Designing a minibinder against a DUF4279 domain-containing protein

An exposed β-strand offers backbone hydrogen bonds, but a partner must also suit the side chains around it. At this site on a DUF4279 domain-containing protein from Cytophagales, those included greasy groups that prefer burial and acids that prefer water. Nothing was assayed: all structures and effects on binding are a model's predictions.

Target sequence: MKTGTLLNYVAYFQEWADNDPELTFFMFGSVELGLEAPRSHPDFNYPFAWLEQPTIISDSTGNHNFNEVFQSGISVLFDAPQDDHDAQIRAYDSALSILYRLQSKLHKDTKDGSIICEVTGIKKEAVSQLWLDSHYGFRMEFMATFNLSTVYKR

Starting binder: GKKKFFFAFPAGDDPELTDVSGLSPEAFEAFAEAYEDYMEELPRLTPEERRERAEALQRLAESLQ

Modelled complex:
């Protein structure tokens, strides 16, 4: 039995991040202790995107094709000095701009339904200092229903 | 991908950060399967077991390069 569900989910966002003109670093996972580990890695750099471990909700109605709803969030963060308010505002704005590009891609990909059936619950909130570093950006939460037939036809 | 791509997961007291940027699609699938197995078992593992499994994931990613 292949475990392609998570693979396709992560690969979708990794492809977006890889093609974005500004992002330099992409991370997926559960970061219970903040993001200290990325900062220590020699290739870490801002701006970066962090895709959270999703909560996966299966359709339980019994009269539909089996769909997997990924309830998750993705953050985009820039560095900026703690004492430079103008730089912080620019960091927030830049992070939001990157997330608008992702939101546009998500909506475009729902039009043919081959990868994503639906995206709902999009909410963006400013975030900062997710760990002890000086970083500023936005977190976008979402609920994305992936086409289960595509995942399991492998 | 050309950009650095990492998986982050619990490993005892600190998260483990594993570089998967260089994995082929087939190798990434194998790694992702092992990762999913780990995350499913995670609530039932002791901190020492988590550290051992996290190290095994790291070694797997390295071996799949």
């Amino acid at each position: 039995m292949k475990t392609g569900t998570l693979l396709n989910y992560v690969a979708y966002f990794q492809e977006w991040a890889d093609n974005d003109p500004e992002l330099t670093f992409f991370m997926f996972g559960s970061v219970e202790l903040g993001l200290e580990a990325p900062r220590s890695h020699p290739d870490f750099n801002y701006p970066f995107a962090w895709l959270e471990q999703p909560t996966i909700i299966s359709d339980s109605t019994g009269n539909h094709n089996f769909n997997e709803v990924f309830q998750s969030g993705i953050s985009v963060l820039f560095d900026a000095p703690q004492d430079d308010h103008d730089a912080q505002i620019r960091a927030y704005d830049s992070a939001l701009s990157i997330l608008y590009r992702l939101q546009s891609k998500l909506h475009k990909d729902t039009k043919d339904g081959s990868i994503i059936c639906e995206v709902t619950g999009i909410k963006k909130e400013a975030v900062s200092q997710l760990w002890l570093d000086s970083h500023y950006g936005f977190r976008m939460e979402f609920m994305a229903t992936f086409n289960l037939s595509t995942v399991y036809k492998r | 991908g050309k950009k650095k791509f990492f998986f982050a997961f619990p490993a005892g007291d600190d998260p483990e950060l594993t570089d998967v940027s260089g994995l082929s699609p087939e190798a990434f699938e194998a790694f992702a399967e092992a990762y999913e197995d780990y995350m499913e078992e995670l609530p039932r593992l002791t901190p020492e077991e988590r550290r051992e499994r996290a190290e095994a994931l790291q070694r797997l990613a390295e071996s799949l390069q």

The binder's first strand paired with target Phe26, Phe28 and Ser30, while its first helix lay against target Leu6 and Leu7. Each variant was made from, and compared with, the working design, meaning the best so far. Its edits were carried forward only where stated.

1. F5I/E36D was predicted to diminish binding. Binder Phe5 had rested against target Val10, Gln14 and Phe26, and binder Glu36 against target Leu6. The variant could not be placed reliably, so poorer packing by the smaller side chains was only a guess.

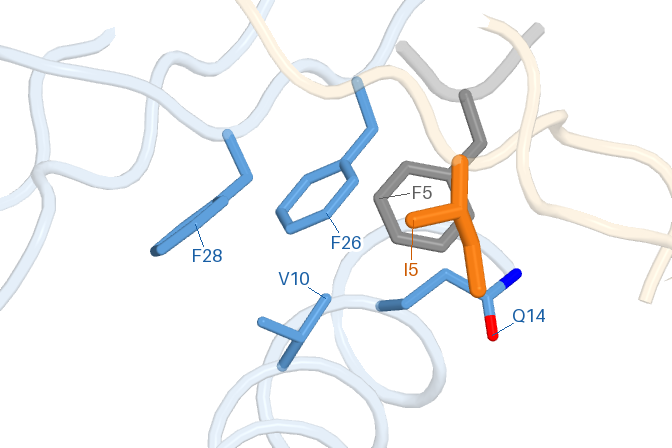
F5I by target Val10, Gln14 and Phe26, with the old side chain gray, the new orange and target residues blue. These views use one predicted model apiece and draw its polar contacts as dashes; the text goes by what most predictions agree on, which may be fewer bonds.

2. K4P/A8I was predicted to boost binding and became the working design. Binder Pro4 gave up lysine's salt bridge to target Asp43 but preserved the backbone pairing. Binder Ile8 reached beyond target Met27 to Gly29 and Val31. Broader packing, a stiffer loop or both may have outweighed the lost charge pair.

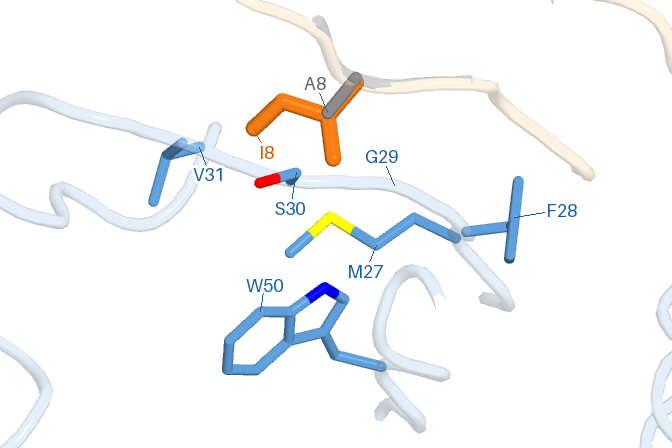
A8I among target Met27, Gly29 and Val31.

3. With F28E/E29D, the modelled interface deteriorated. Binder position 28 traded packing against target Leu7 for a salt bridge to target Arg154, while position 29 still only grazed that leucine. The charge pair probably repaid too little of the lost hydrophobic contact.

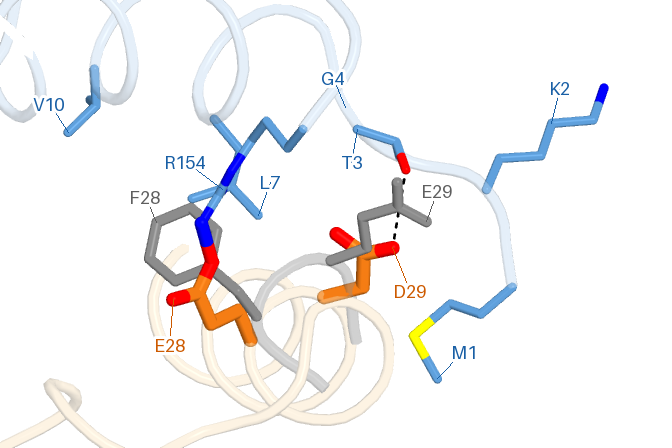
F28E/E29D near target Leu7 and Arg154.

4. The predicted effect of I8L/Y35M was negative. Binder Leu8 moved toward target Leu33, Pro38 and Trp50, losing the backbone bond to target Ser30. Binder Met35 retained neither tyrosine's packing against target Leu6 and Phe28 nor its hydrogen bond to target Gln53. Either loss could have mattered.

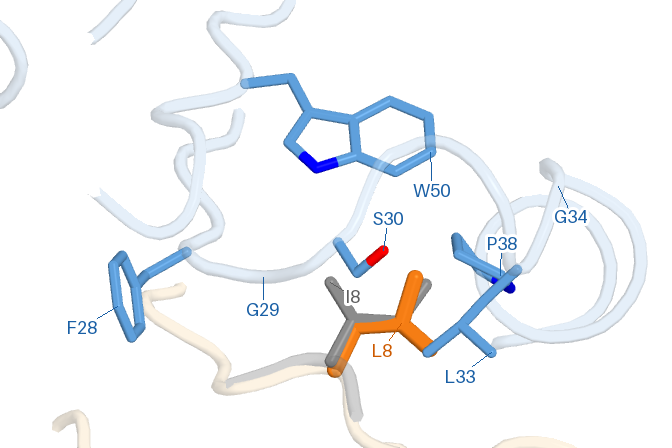
I8L with target Ser30, Leu33, Pro38 and Trp50.

5. P10V/F28L was far less likely to bind, by the model. Binder Pro10 had only brushed target Ser30, and binder Phe28 had covered target Leu7. No trustworthy arrangement of the complex emerged, leaving the cause open.

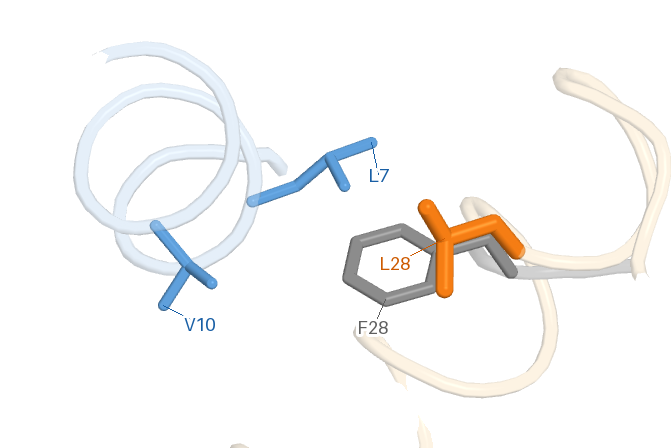
F28L beside target Leu7 and Val10.

6. With F6Y/F28L, the modelled interface improved, and both edits were kept. Binder Tyr6 stayed against target Phe25 and His41 and added a hydrogen bond to target Asp43, a plausible benefit of its hydroxyl. Binder Leu28 still met target Leu7, which made P10V the likelier culprit in the previous variant.

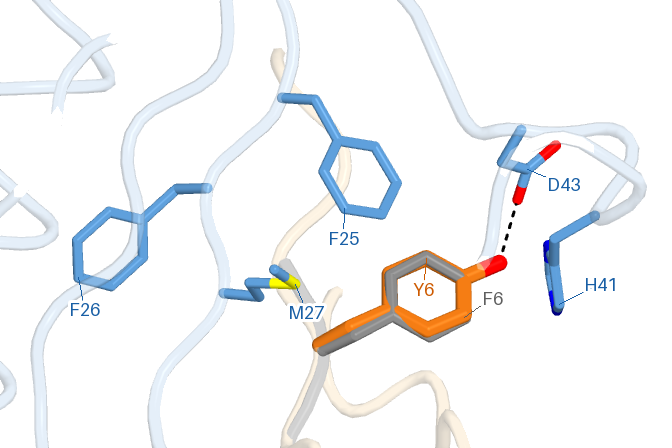
F6Y near target Phe25, His41 and Asp43.

7. P4A/L28W was predicted to diminish binding sharply. Binder Ala4 kept its backbone bond but lost touch with target Asp43, while binder Trp28 remained on target Leu7. These modest changes explained little, though a looser loop or an oversized ring might have contributed.

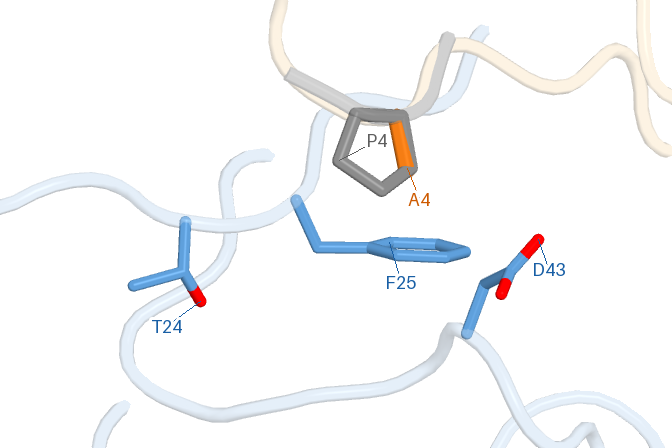
P4A beside target Thr24, Phe25 and Asp43.

8. K2R/A32V had a positive predicted effect and was carried forward. Binder Val32 touched target Leu6 as well as Leu7, and binder Phe7 gained contact with target Val10. Since binder Arg2 merely skimmed target Gln14 and Asp18, fuller hydrophobic packing seemed the better explanation.

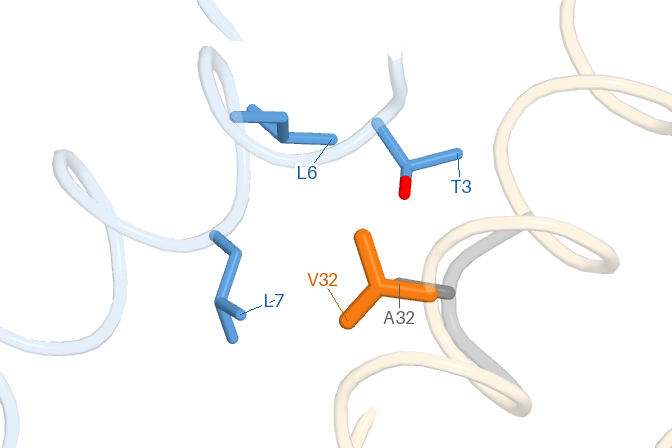
A32V with target Thr3, Leu6 and Leu7.

9. The modelled interface deteriorated greatly with K3D/L17S. Binder Lys3 had hydrogen-bonded to the backbone of target Ala17, Asp18, Asp20 and Leu23, around a helix end where free carbonyls welcome positive charge. Aspartate instead put negative charge beside target Asp18, probably causing repulsion. Binder Ser17 hydrogen-bonded to target His41 but lost leucine's contact with target Pro38, and the whole binder shifted.

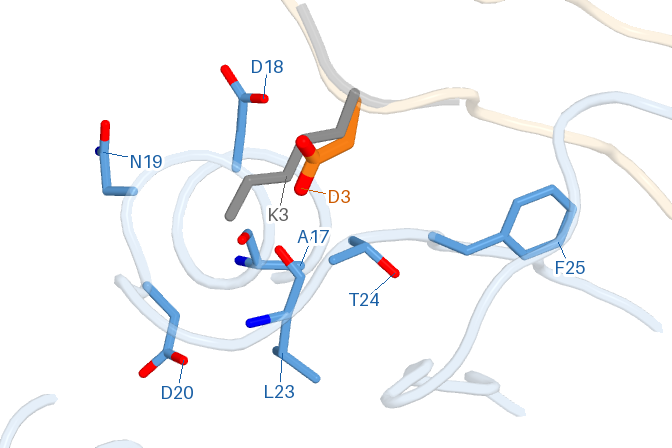
K3D near target Ala17, Asp18, Asp20 and Leu23.

10. F5K/I8V was less likely to bind, by the model. Binder Val8 retained isoleucine's partners, so suspicion fell on binder Lys5, which formed a salt bridge with target Asp18 but abandoned target Val10 and Phe26. Binder Lys3 also lost hydrogen bonds.

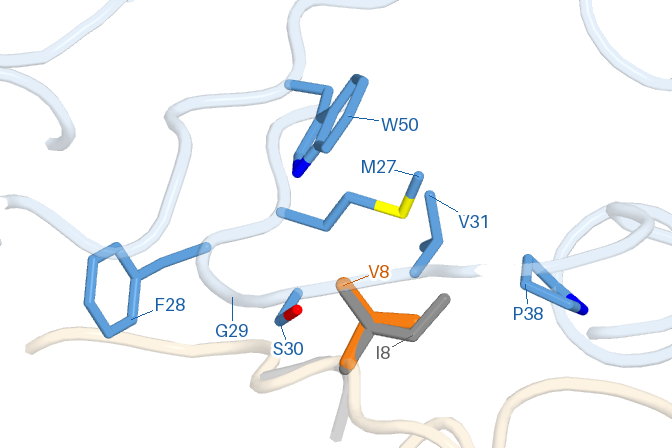
I8V among target Met27, Gly29 and Val31.

11. For F5L/E36D, the predicted effect was strongly negative. Binder Leu5 kept phenylalanine's neighbours, while binder Asp36 left target Leu6 to hydrogen-bond with target Gln53. The binder moved, and its Lys3 lost bonds to target Ala17 and Asp18, suggesting that the cost spread beyond the edited positions.

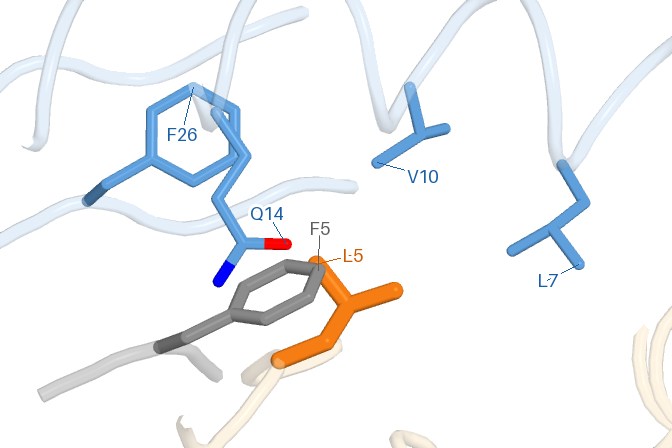
F5L by target Val10, Gln14 and Phe26.

12. F5W/P10S was predicted to diminish binding. Binder Trp5 met the same target residues as phenylalanine, whereas binder Ser10 lost proline's contact with target Glu32. The larger ring may have fitted less well, or the strand may have missed proline's packing and rigidity.

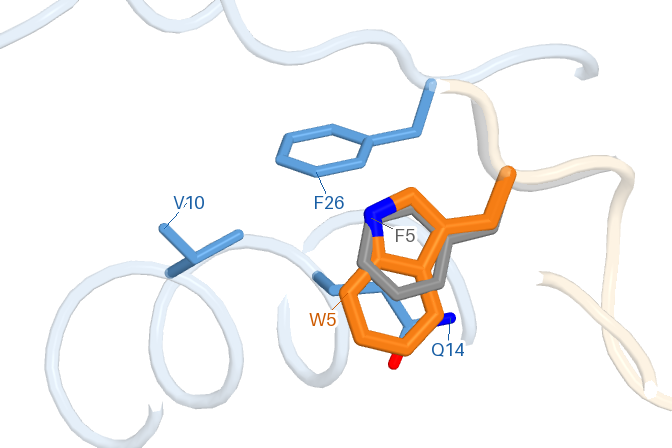
F5W by target Val10, Gln14 and Phe26.

13. E33Y/Y35G was much less likely to bind, by the model. Binder Glu33 had touched target Thr3, and binder Tyr35 had engaged target Leu6, Phe28 and Gln53. The variant's placement was uncertain, but glycine removed that ring and may also have destabilized the helix.

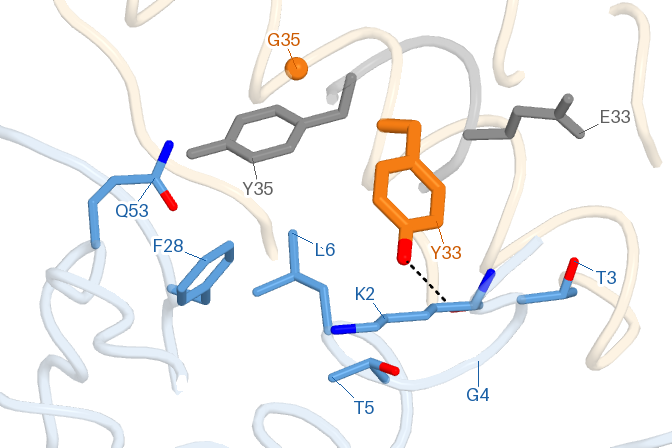
E33Y/Y35G with target Thr3, Leu6, Phe28 and Gln53.

14. G1S/R50Q was predicted to boost binding and entered the working design. Binder Ser1 grazed target Asp18 as glycine had, and binder Gln50 lost arginine's marginal contact with target Glu32. Binder Ile8 newly reached target Leu35, but contacts at the edited positions did not explain the gain.

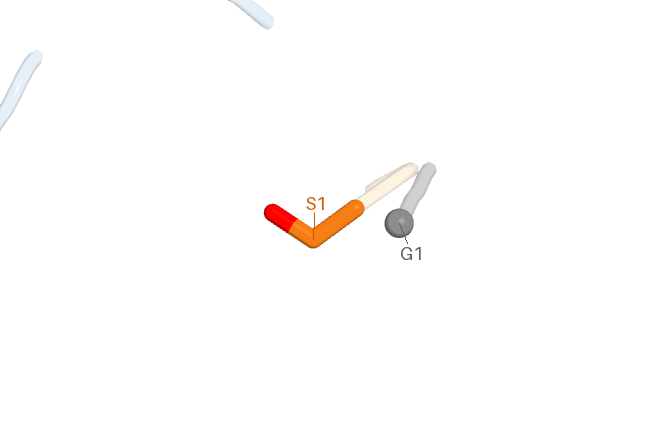
G1S, with no target residue close enough to draw.

15. With I8L/L17R, the modelled interface deteriorated markedly. Binder Leu8 lost packing against target Gly29, Val31 and Leu35 and, again, the backbone bond to target Ser30. Binder Arg17 left target Pro38 and His41 for the backbone of target Ala37. The recurring loss suggested that position 8 preferred β-branching, which favors strand geometry.

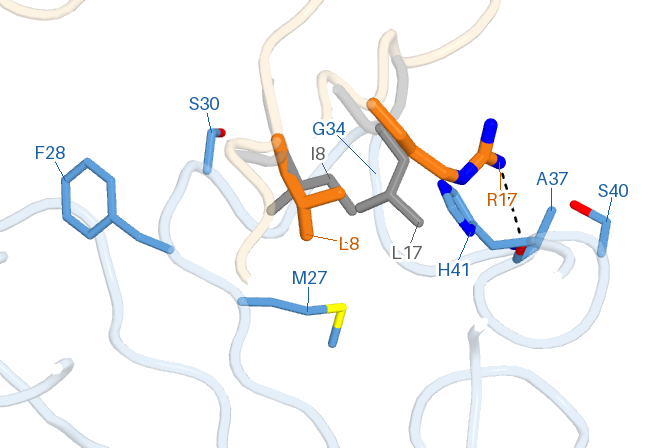
I8L/L17R near target Met27, Ser30, Ala37 and His41.

16. F7S/E36R had a large negative predicted effect. Binder Phe7 had lain against target Val10 and Phe28, and binder Glu36 against target Leu6. Without a dependable model of the new complex, loss of the aromatic ring was a plausible but unconfirmed cause.

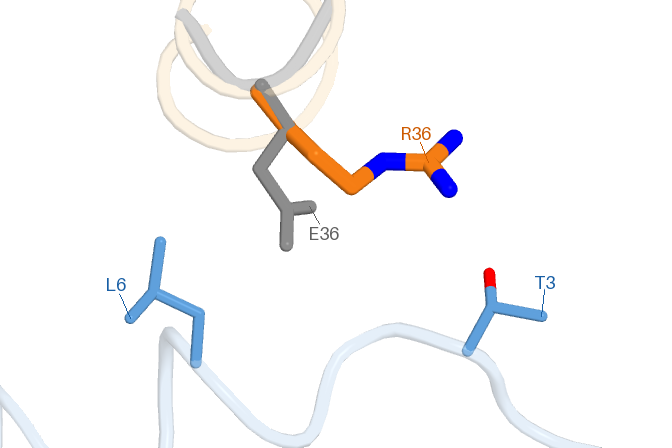
E36R, overlaid on the earlier design's pose, near target Thr3 and Leu6.

17. S1T/F7W was predicted to diminish binding. Binder Thr1 still only brushed target Asp18, and binder Trp7 still met target Val10 and Phe28. The unchanged partners offered no explanation, although tryptophan may have been too bulky.

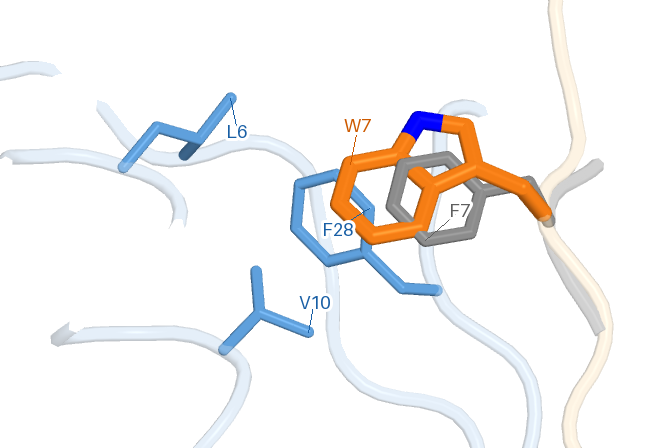
F7W beside target Leu6, Val10 and Phe28.

The best design overall was variant 14, carrying G1S/K2R/K4P/F6Y/A8I/F28L/A32V/R50Q. Its interface was modelled with confidence, and it was predicted to be far more likely to bind than the starting binder.

Final binder: SRKPFYFIFPAGDDPELTDVSGLSPEALEAFVEAYEDYMEELPRLTPEEQRERAEALQRLAESLQ

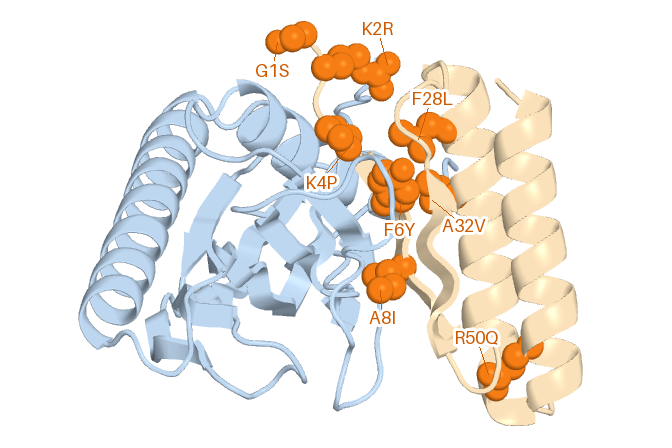
The final complex, with the target pale blue, the binder pale orange and side chains that differ from the start as orange spheres.

Because edits came in pairs, preferences at single positions remained inferences. The predictions favored a binder strand paired with target Phe26, Phe28 and Ser30. Along it, they favored proline at binder position 4, phenylalanines at 5 and 7 around target Val10, tyrosine at 6 to hydrogen-bond with target Asp43, and a β-branched hydrophobe, isoleucine, at 8.

Around that strand, they favored binder Lys3 against the target backbone near Asp18, binder Leu17 on target Pro38 and His41, and binder Pro10 left intact. On the binder's helix, aliphatic Leu28 and Val32 covered the patch formed by target Leu6 and Leu7, helped by binder Glu36, while binder Tyr35 supplied both packing and a hydrogen bond to target Gln53. The predictions disfavored variants with acids at binder positions 3 or 28, tryptophan at 5, 7 or 28, leucine at 8, polar residues at 17, or no aromatic ring at 5, 7 or 35.